A tryptophan on one of the target's helices offers a broad aromatic face to a binder, in a site that mixes oily side chains with a few charged ones. The target is a DNA-packaging protein from Paenibacillaceae, possibly one domain of it, and the binder is a nanobody. All structures and outcomes here are computer predictions, and none has been measured in the lab.

Target sequence: MLDELKEYLRLDMDETGEDTFLSSLIIAAKSYIKTATGKEVDELNSLHKLALFMLCTHWYENRNTVIIGQPSKTLEYSLQSIMFQIEWSDTV

Starting nanobody: QVQLQESGGGLVQAGGSLRLSCTTSGRTDGIIIVSWFRQAPGEEREFVGAINWSDGDTDYADSVKGRFTISRDNAKNTFYLQMNSLKTEDTAVYYCAALARTGGRRFSTGWYWGQGTQVTVSS

The predicted pose of the binder on its target:
């Protein structure tokens, strides 16, 4: 999962200085998705992985920014659609 | 909104210990993780460690592993950074930050920051 996130973020795989921070974001995203949708993240499910990567990207890219007025409306709408699909999925 | 206030910074000799506190207030029910960051003059903010709000799991940057411990008081909206075996390179402004749900929109999340507390480690 960490290596896939680093590829999604287009980070150098040889740079490991932020690996612990990125791993903490992955854990946070799994917890958030479970709370928000009632579904555990399935690392083999591409829709679940997309939601996780979108959350981690948002948090990573905005780690130095005050929250107020920050979220892109495109990101917000895309995430809402994906999270809704996860919530209403047939998986248990 | 989540509000964060750091305290406990100060001057300490190398090899010494210091404990920082971060008190959270406001809407704390949306917190996902709480993190410590630090920033030395002229440098970018550096991740120090994090605690998962729901299960209390912690992670630390390699530069502080084995020396720093994050904990929380379950009865209070307070968490701590215990810093042991301090080195001069630990000198920085230390920030606590919360990754949390933001106001009324579903799935809106982001970072809230404290104002920072200075830690100075003298040789």
């Amino acid at each position: 999962m960490l290596d896939e996130l680093k590829e999604y973020l287009r980070l150098d795989m040889d740079e490991t200085g932020e690996d612990t921070f990125l791993s903490s974001l992955i854990i946070a995203a799994k917890s958030y998705i479970k709370t928000a949708t009632g579904k555990e993240v399935d690392e083999l499910n591409s829709l679940h992985k997309l939601a996780l990567f979108m959350l981690c990207t948002h948090w990573y890219e905005n780690r130095n920014t005050v929250i107020i007025g920050q979220p892109s409306k495109t990101l917000e709408y895309s995430l809402q659609s994906i999270m809704f699909q996860i919530e209403w999925s047939d998986t248990v | 909104q989540v509000q964060l206030q750091e305290s406990g910074g100060g001057l300490v000799q190398a090899g010494g210990s210091l404990r920082l506190s971060c008190t959270t207030s406001g809407r704390t029910d949306g917190i996902i993780i709480v993190s410590w960051f630090r920033q030395a003059p002229g440098e970018e903010r550096e991740f120090v460690g994090a605690i998962n709000w729901s299960d209390g799991d912690t992670d630390y940057a390699d530069s502080v592993k084995g020396r720093f411990t994050i904990s929380r008081d379950n009865a209070k909206n307070t968490f701590y950074l215990q810093m042991n075996s301090l080195k001069t390179e630990d000198t920085a402004v230390y920030y606590c930050a919360a990754l949390a749900r933001t106001g009324g929109r579903r799935f809106s999340t982001g970072w809230y920051w404290g104002q920072g507390t200075q830690v100075t480690v003298s040789s």

That tryptophan is target W59. Numbering runs sequentially along each chain, not by an antibody scheme. Every mutation is on the nanobody, and each trial is compared with the baseline, the best design so far.

Trial 1 pairs S54M in CDR2 with F107I in CDR3. The serine grazes target S31, while the phenylalanine rests against target Y32, A36, Q80 and M83. Computed binding drops sharply, and no reliable complex emerges. A branched isoleucine may fill the ring's space poorly, though S54M could contribute.

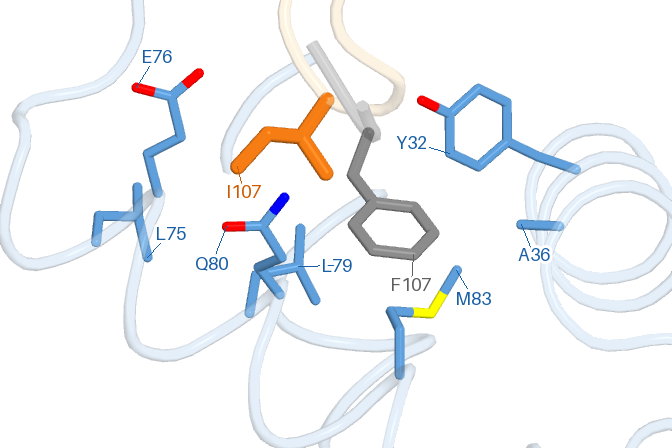
F107I near target Y32, A36, Q80 and M83, with the old side chain gray, the new one orange and target residues blue. Dashes in these pictures mark polar contacts in a single prediction; the text counts only contacts that most of the models share.

Trial 2 makes W111F alone. This CDR3 tryptophan touches target F21, L25 and R63 and hydrogen-bonds to the backbone of target W59. The swap is expected to hurt badly, leaving the nanobody's placement uncertain. Phenylalanine is smaller and lacks the indole NH, so it probably sacrifices both packing and the hydrogen bond.

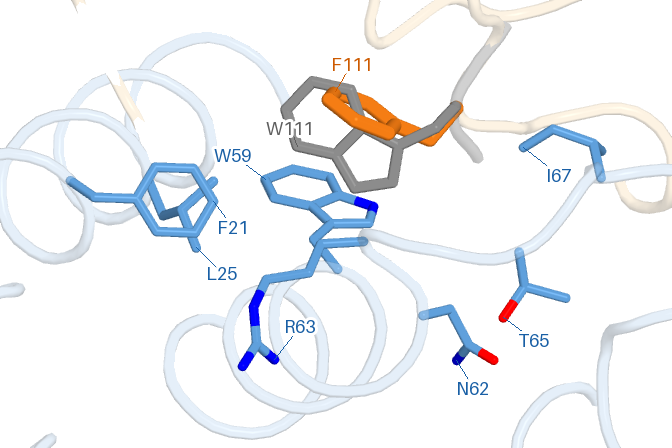
W111F overlaid on the baseline pose, near target F21, L25, W59 and R63.

Trial 3, S54Y/F107S/S108V, revisits the first trial's positions and adds a CDR3 serine that brushes target Y32 and P71. Computed binding falls steeply, with no dependable pose. Trading a large hydrophobic ring for a small polar serine is a plausible cause.

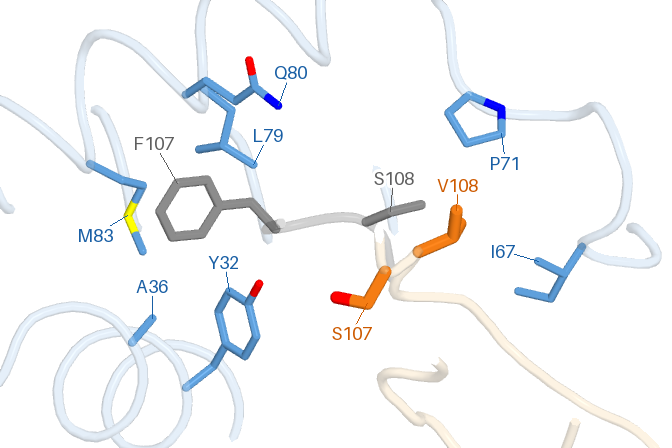
F107S/S108V overlaid on the baseline pose, near target Y32, A36, P71 and M83.

Trial 4 is R101F/T109L, both in CDR3. The arginine skims target Y32; the threonine sits against target Y32 and W59 and hydrogen-bonds to W59 and, through backbone, H58. Computed binding goes down, and the new contacts are uncertain. Leucine has no hydroxyl, which may cost the bond to W59.

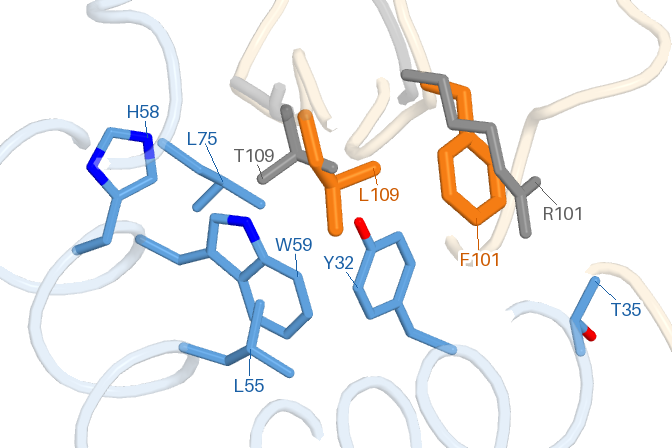
R101F/T109L beside target Y32, H58 and W59.

In trial 5, T102F/F107Y/W111Y changes a CDR3 threonine with no lasting contact, plus the rings lying on target M83 and F21. This is expected to hurt severely, and no clear pose results. Tyrosine's hydroxyl may fit poorly at either ring position, but the effects cannot be separated.

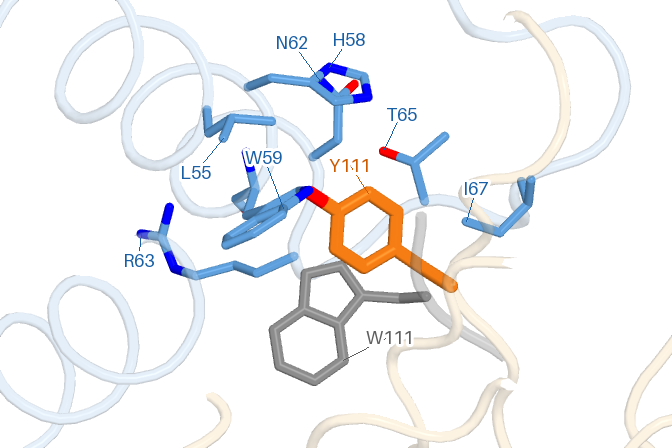
W111Y overlaid on the baseline pose, near target H58, W59 and R63.

Trial 6 combines G30S/R101F/R105G. The CDR1 glycine has no steady partner, R101 skims target Y32, and R105 in CDR3 forms a salt bridge with target E76. Computed binding declines, without a trustworthy pose. Glycine at 105 removes the charge and may loosen the loop, although R101F, shared with trial 4, is also a suspect.

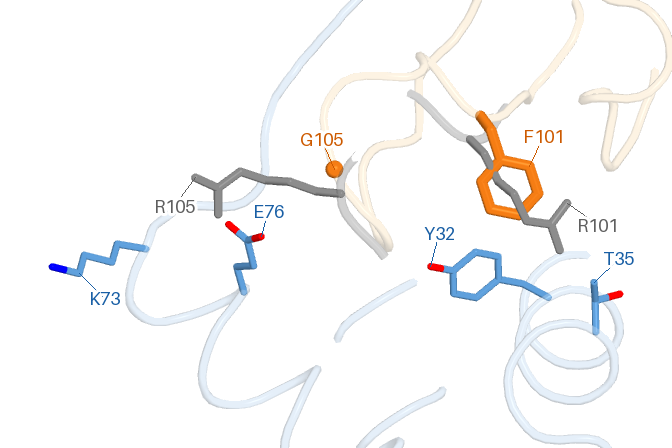
R101F/R105G near target Y32, T35, K73 and E76.

Trial 7, I32V/W111F, shortens a CDR1 isoleucine touching target A28, Y32 and W59, and again replaces the tryptophan bonded to the target's backbone. Computed binding goes far down, and the complex is unresolved. W111F did similar damage alone, so this says little about valine.

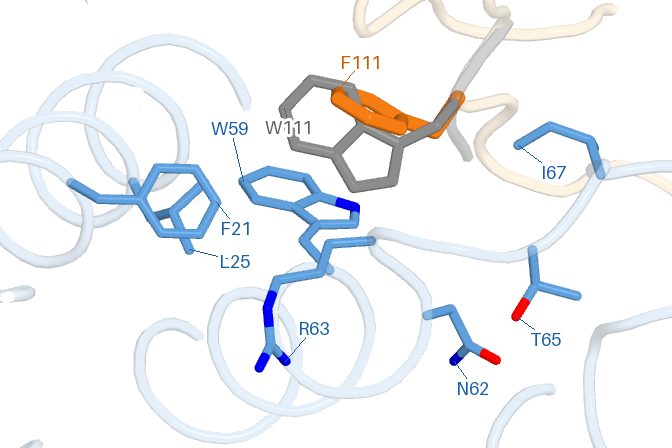
W111F overlaid on the baseline pose, beside target F21, W59 and R63.

Trial 8 tests R105Y/G110A, replacing the partner of target E76 and a CDR3 glycine that grazes target I67. Computed binding is essentially unchanged, so the baseline stays. The tyrosine lies against target E76 and Q80, while the alanine finds no steady contact. Nanobody W113 gains packing with target R63, and F107 loses it with target Y32. Gains and losses may cancel.

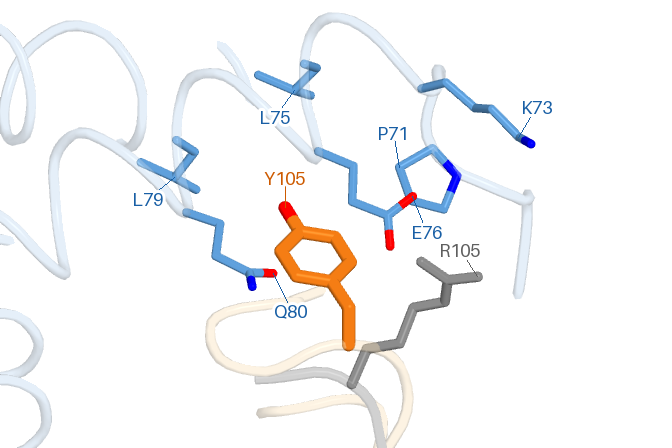
R105Y near target K73, E76 and Q80.

Trial 9, R105Y/Y112F, pairs the same arginine swap with a change to a CDR3 tyrosine that brushes target I67. Computed binding goes up, and both mutations enter the baseline. Y105 again meets target E76 and Q80, F107 again loses packing with target Y32, and F112 settles against target I68. Dropping the hydroxyl plausibly suits that oily neighbor, though Y112F is not tested alone.

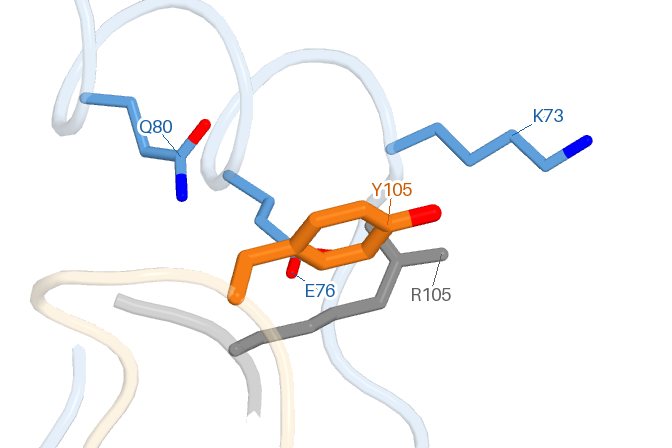
R105Y beside target K73, E76 and Q80.

Trial 10 brings I32Y/Y105A/F107M. The isoleucine touches target A28, Y32 and W59, the tyrosine E76 and Q80, and the phenylalanine A36, Q80, M83 and F84. The set is expected to hurt greatly. The nanobody's new tyrosine exchanges target W59 for S31, the alanine loses contact, and the methionine picks up target Y32 but gives up Q80 and F84. Thinner packing in several places is the likely cost.

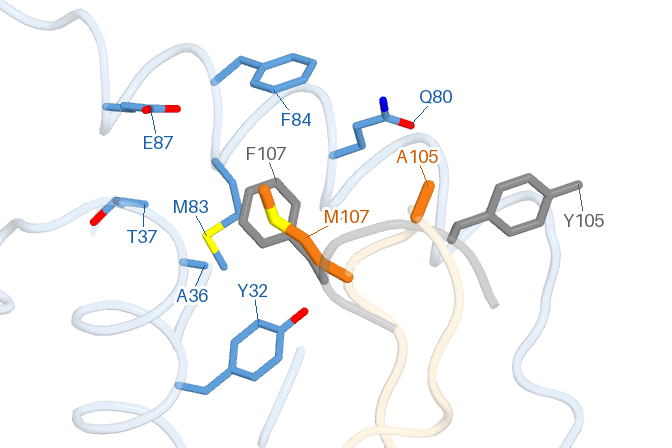
Y105A/F107M near target Y32, A36, Q80, M83 and F84.

Trial 11, Y105Q/S108Y, removes the ring on target E76 and Q80 and adds one where serine grazes target Y32. Computed binding goes down. Y108 reaches target T74 and Q80, but Q105 only skims Q80, and nanobody R106 slips off target F84. The added ring apparently fails to repay those losses.

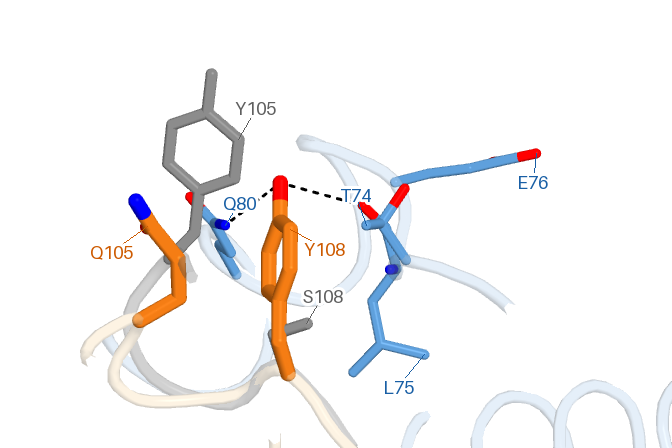
Y105Q/S108Y near target T74, E76 and Q80.

Trial 12 is I32L/L99Q, altering a CDR1 and a CDR3 residue that both lean on target W59. Computed binding plunges, and the nanobody cannot be placed with confidence. Polar glutamine may cover the indole poorly, and leucine's different branching could matter too.

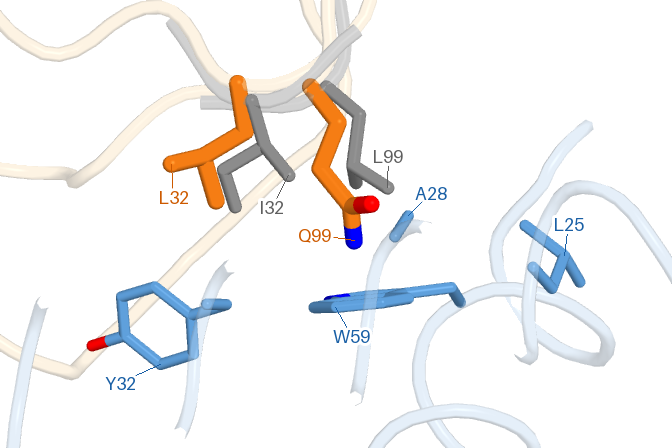
I32L/L99Q overlaid on the baseline pose, near target L25, A28, Y32 and W59.

In trial 13, R101I/Y105K/R106H changes CDR3 residues resting on target Y32, on E76 and Q80, and on F84, respectively; R106 also forms a salt bridge with target E87. The combination is expected to hurt substantially. I101 keeps target Y32, K105 shifts to target Y32 and A36, and H106 keeps F84 while hydrogen-bonding to A36 and E87. The lost salt bridge may matter, as may nanobody F107 leaving target A36 and M83.

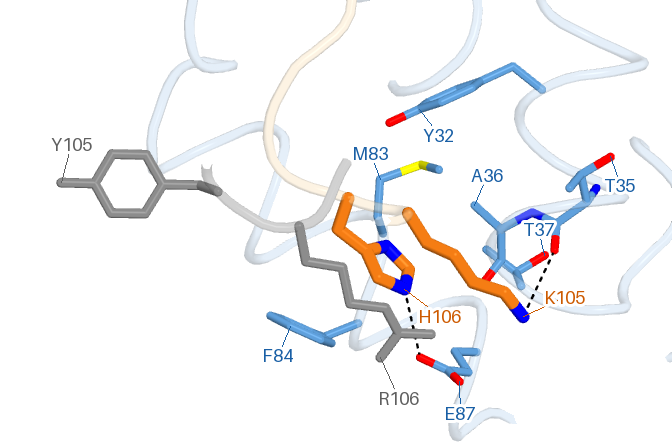
Y105K/R106H near target Y32, A36, F84 and E87.

Trial 14, D59Q/W111Q, replaces a CDR2 aspartate brushing target T20 and S24, and the tryptophan on target F21 and R63. Computed binding goes down heavily, with no credible pose. Glutamine can donate a hydrogen bond but lacks the broad ring, which is probably needed as well.

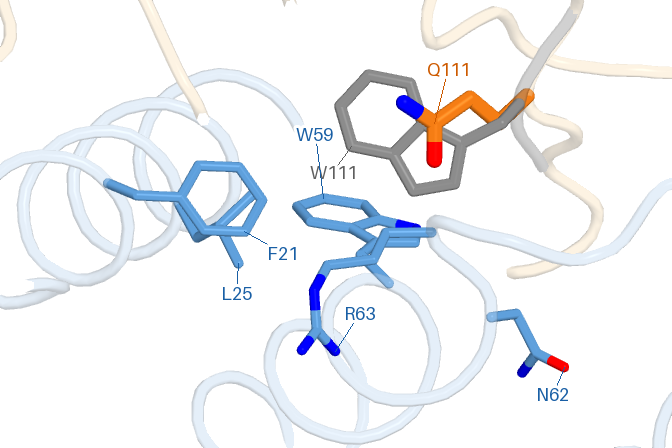
W111Q overlaid on the baseline pose, near target F21, W59 and R63.

Trial 15 makes the single mutation N52L in CDR2, where asparagine scarcely reaches target I27 and S31. It is expected to help, and joins the baseline. Leucine packs against both residues, suggesting that a nonpolar side chain better suits this stretch of helix.

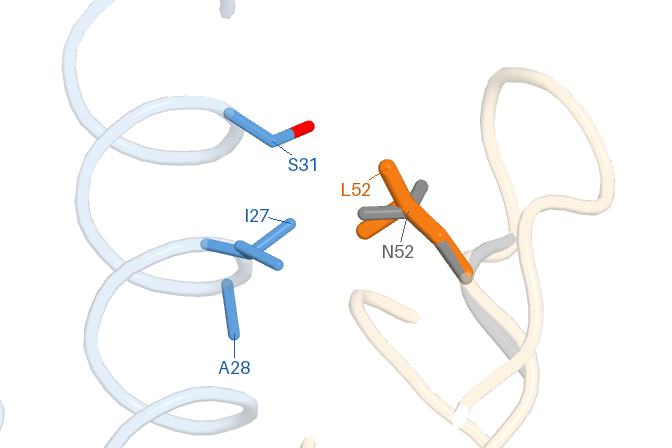
N52L beside target I27, A28 and S31.

Trial 16 combines I33M/W53R/Y105R. The CDR1 isoleucine touches target A28, the CDR2 tryptophan has no stable partner, and the tyrosine lies on target E76 and Q80. Computed binding rises, and all three are carried forward. M33 spans target S24 and A28, while R105 restores the salt bridge to target E76 and touches Y77. R53 makes no steady contact. Elsewhere, nanobody L52 gains target A28, and S54 and R106 gain hydrogen bonds to target S31 and Q80, respectively. Longer reach and charge pairing may both contribute.

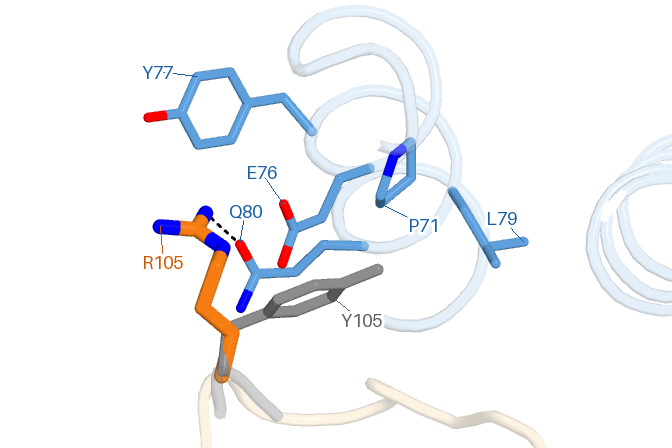
Y105R near target E76, Y77 and Q80.

Trial 17, M33G/S108Y, removes the side chain on target S24 and A28 and enlarges the serine grazing target Y32 and E76. Computed binding falls a long way, and the pose is uncertain. Glycine probably leaves a gap, though S108Y was also part of the decline in trial 11.

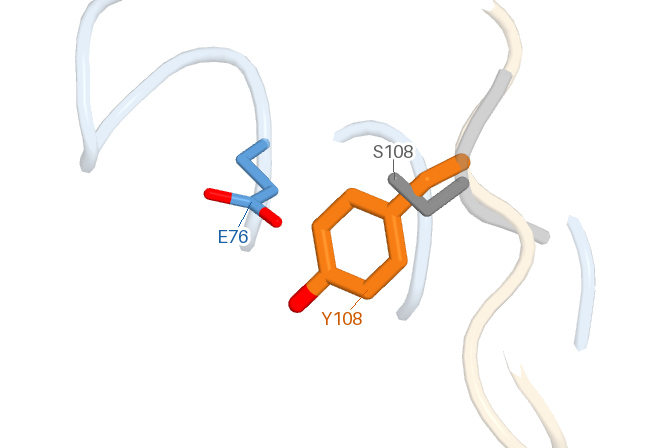
S108Y overlaid on the baseline pose, near target E76.

Trial 18 tests T109W, replacing the threonine that nestles against target Y32 and W59 and hydrogen-bonds to H58 and W59. The mutation is expected to hurt badly. Tryptophan touches target Y32, L55, H58, W59 and L79, but the hydrogen bonds vanish, and nanobody I32, L52 and R105 each lose some packing. Its bulk seems to disturb the wider interface.

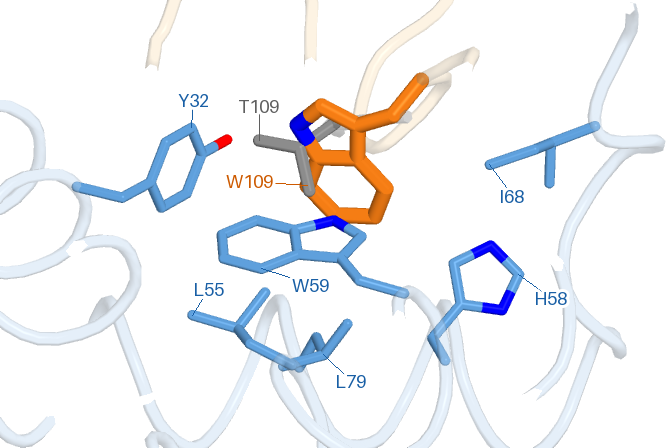
T109W among target Y32, L55, H58, W59 and L79.

The best design comes from trial 16, with computed binding far above the start. It carries I33M/N52L/W53R/Y112F, with position 105 back at its original arginine.

Final nanobody: QVQLQESGGGLVQAGGSLRLSCTTSGRTDGIIMVSWFRQAPGEEREFVGAILRSDGDTDYADSVKGRFTISRDNAKNTFYLQMNSLKTEDTAVYYCAALARTGGRRFSTGWFWGQGTQVTVSS

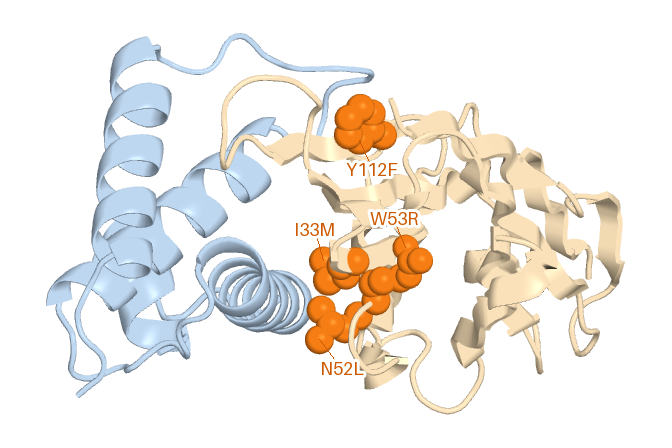
The final complex, with the target pale blue, the nanobody pale orange and the side chains that differ from the start as orange spheres.

The predictions favor a binder whose CDR3 carries the interface. They call for tryptophan at 111 to cover target F21 and R63 and bond to the W59 backbone, and a small hydrogen-bonding threonine at 109. On evidence from combined mutations, they also favor phenylalanine at 107 against target A36, M83 and F84, nonpolar residues at 32 and 99, and arginines at 105 and 106 facing target E76 and E87, although 105 tolerates tyrosine.

Predicted gains come around this core, with nonpolar side chains: most clearly leucine at 52, and possibly methionine at 33 and phenylalanine at 112. The changes to avoid are shrinking the key rings, making the oily contacts polar, and adding bulk at 109 at the expense of its hydrogen bonds.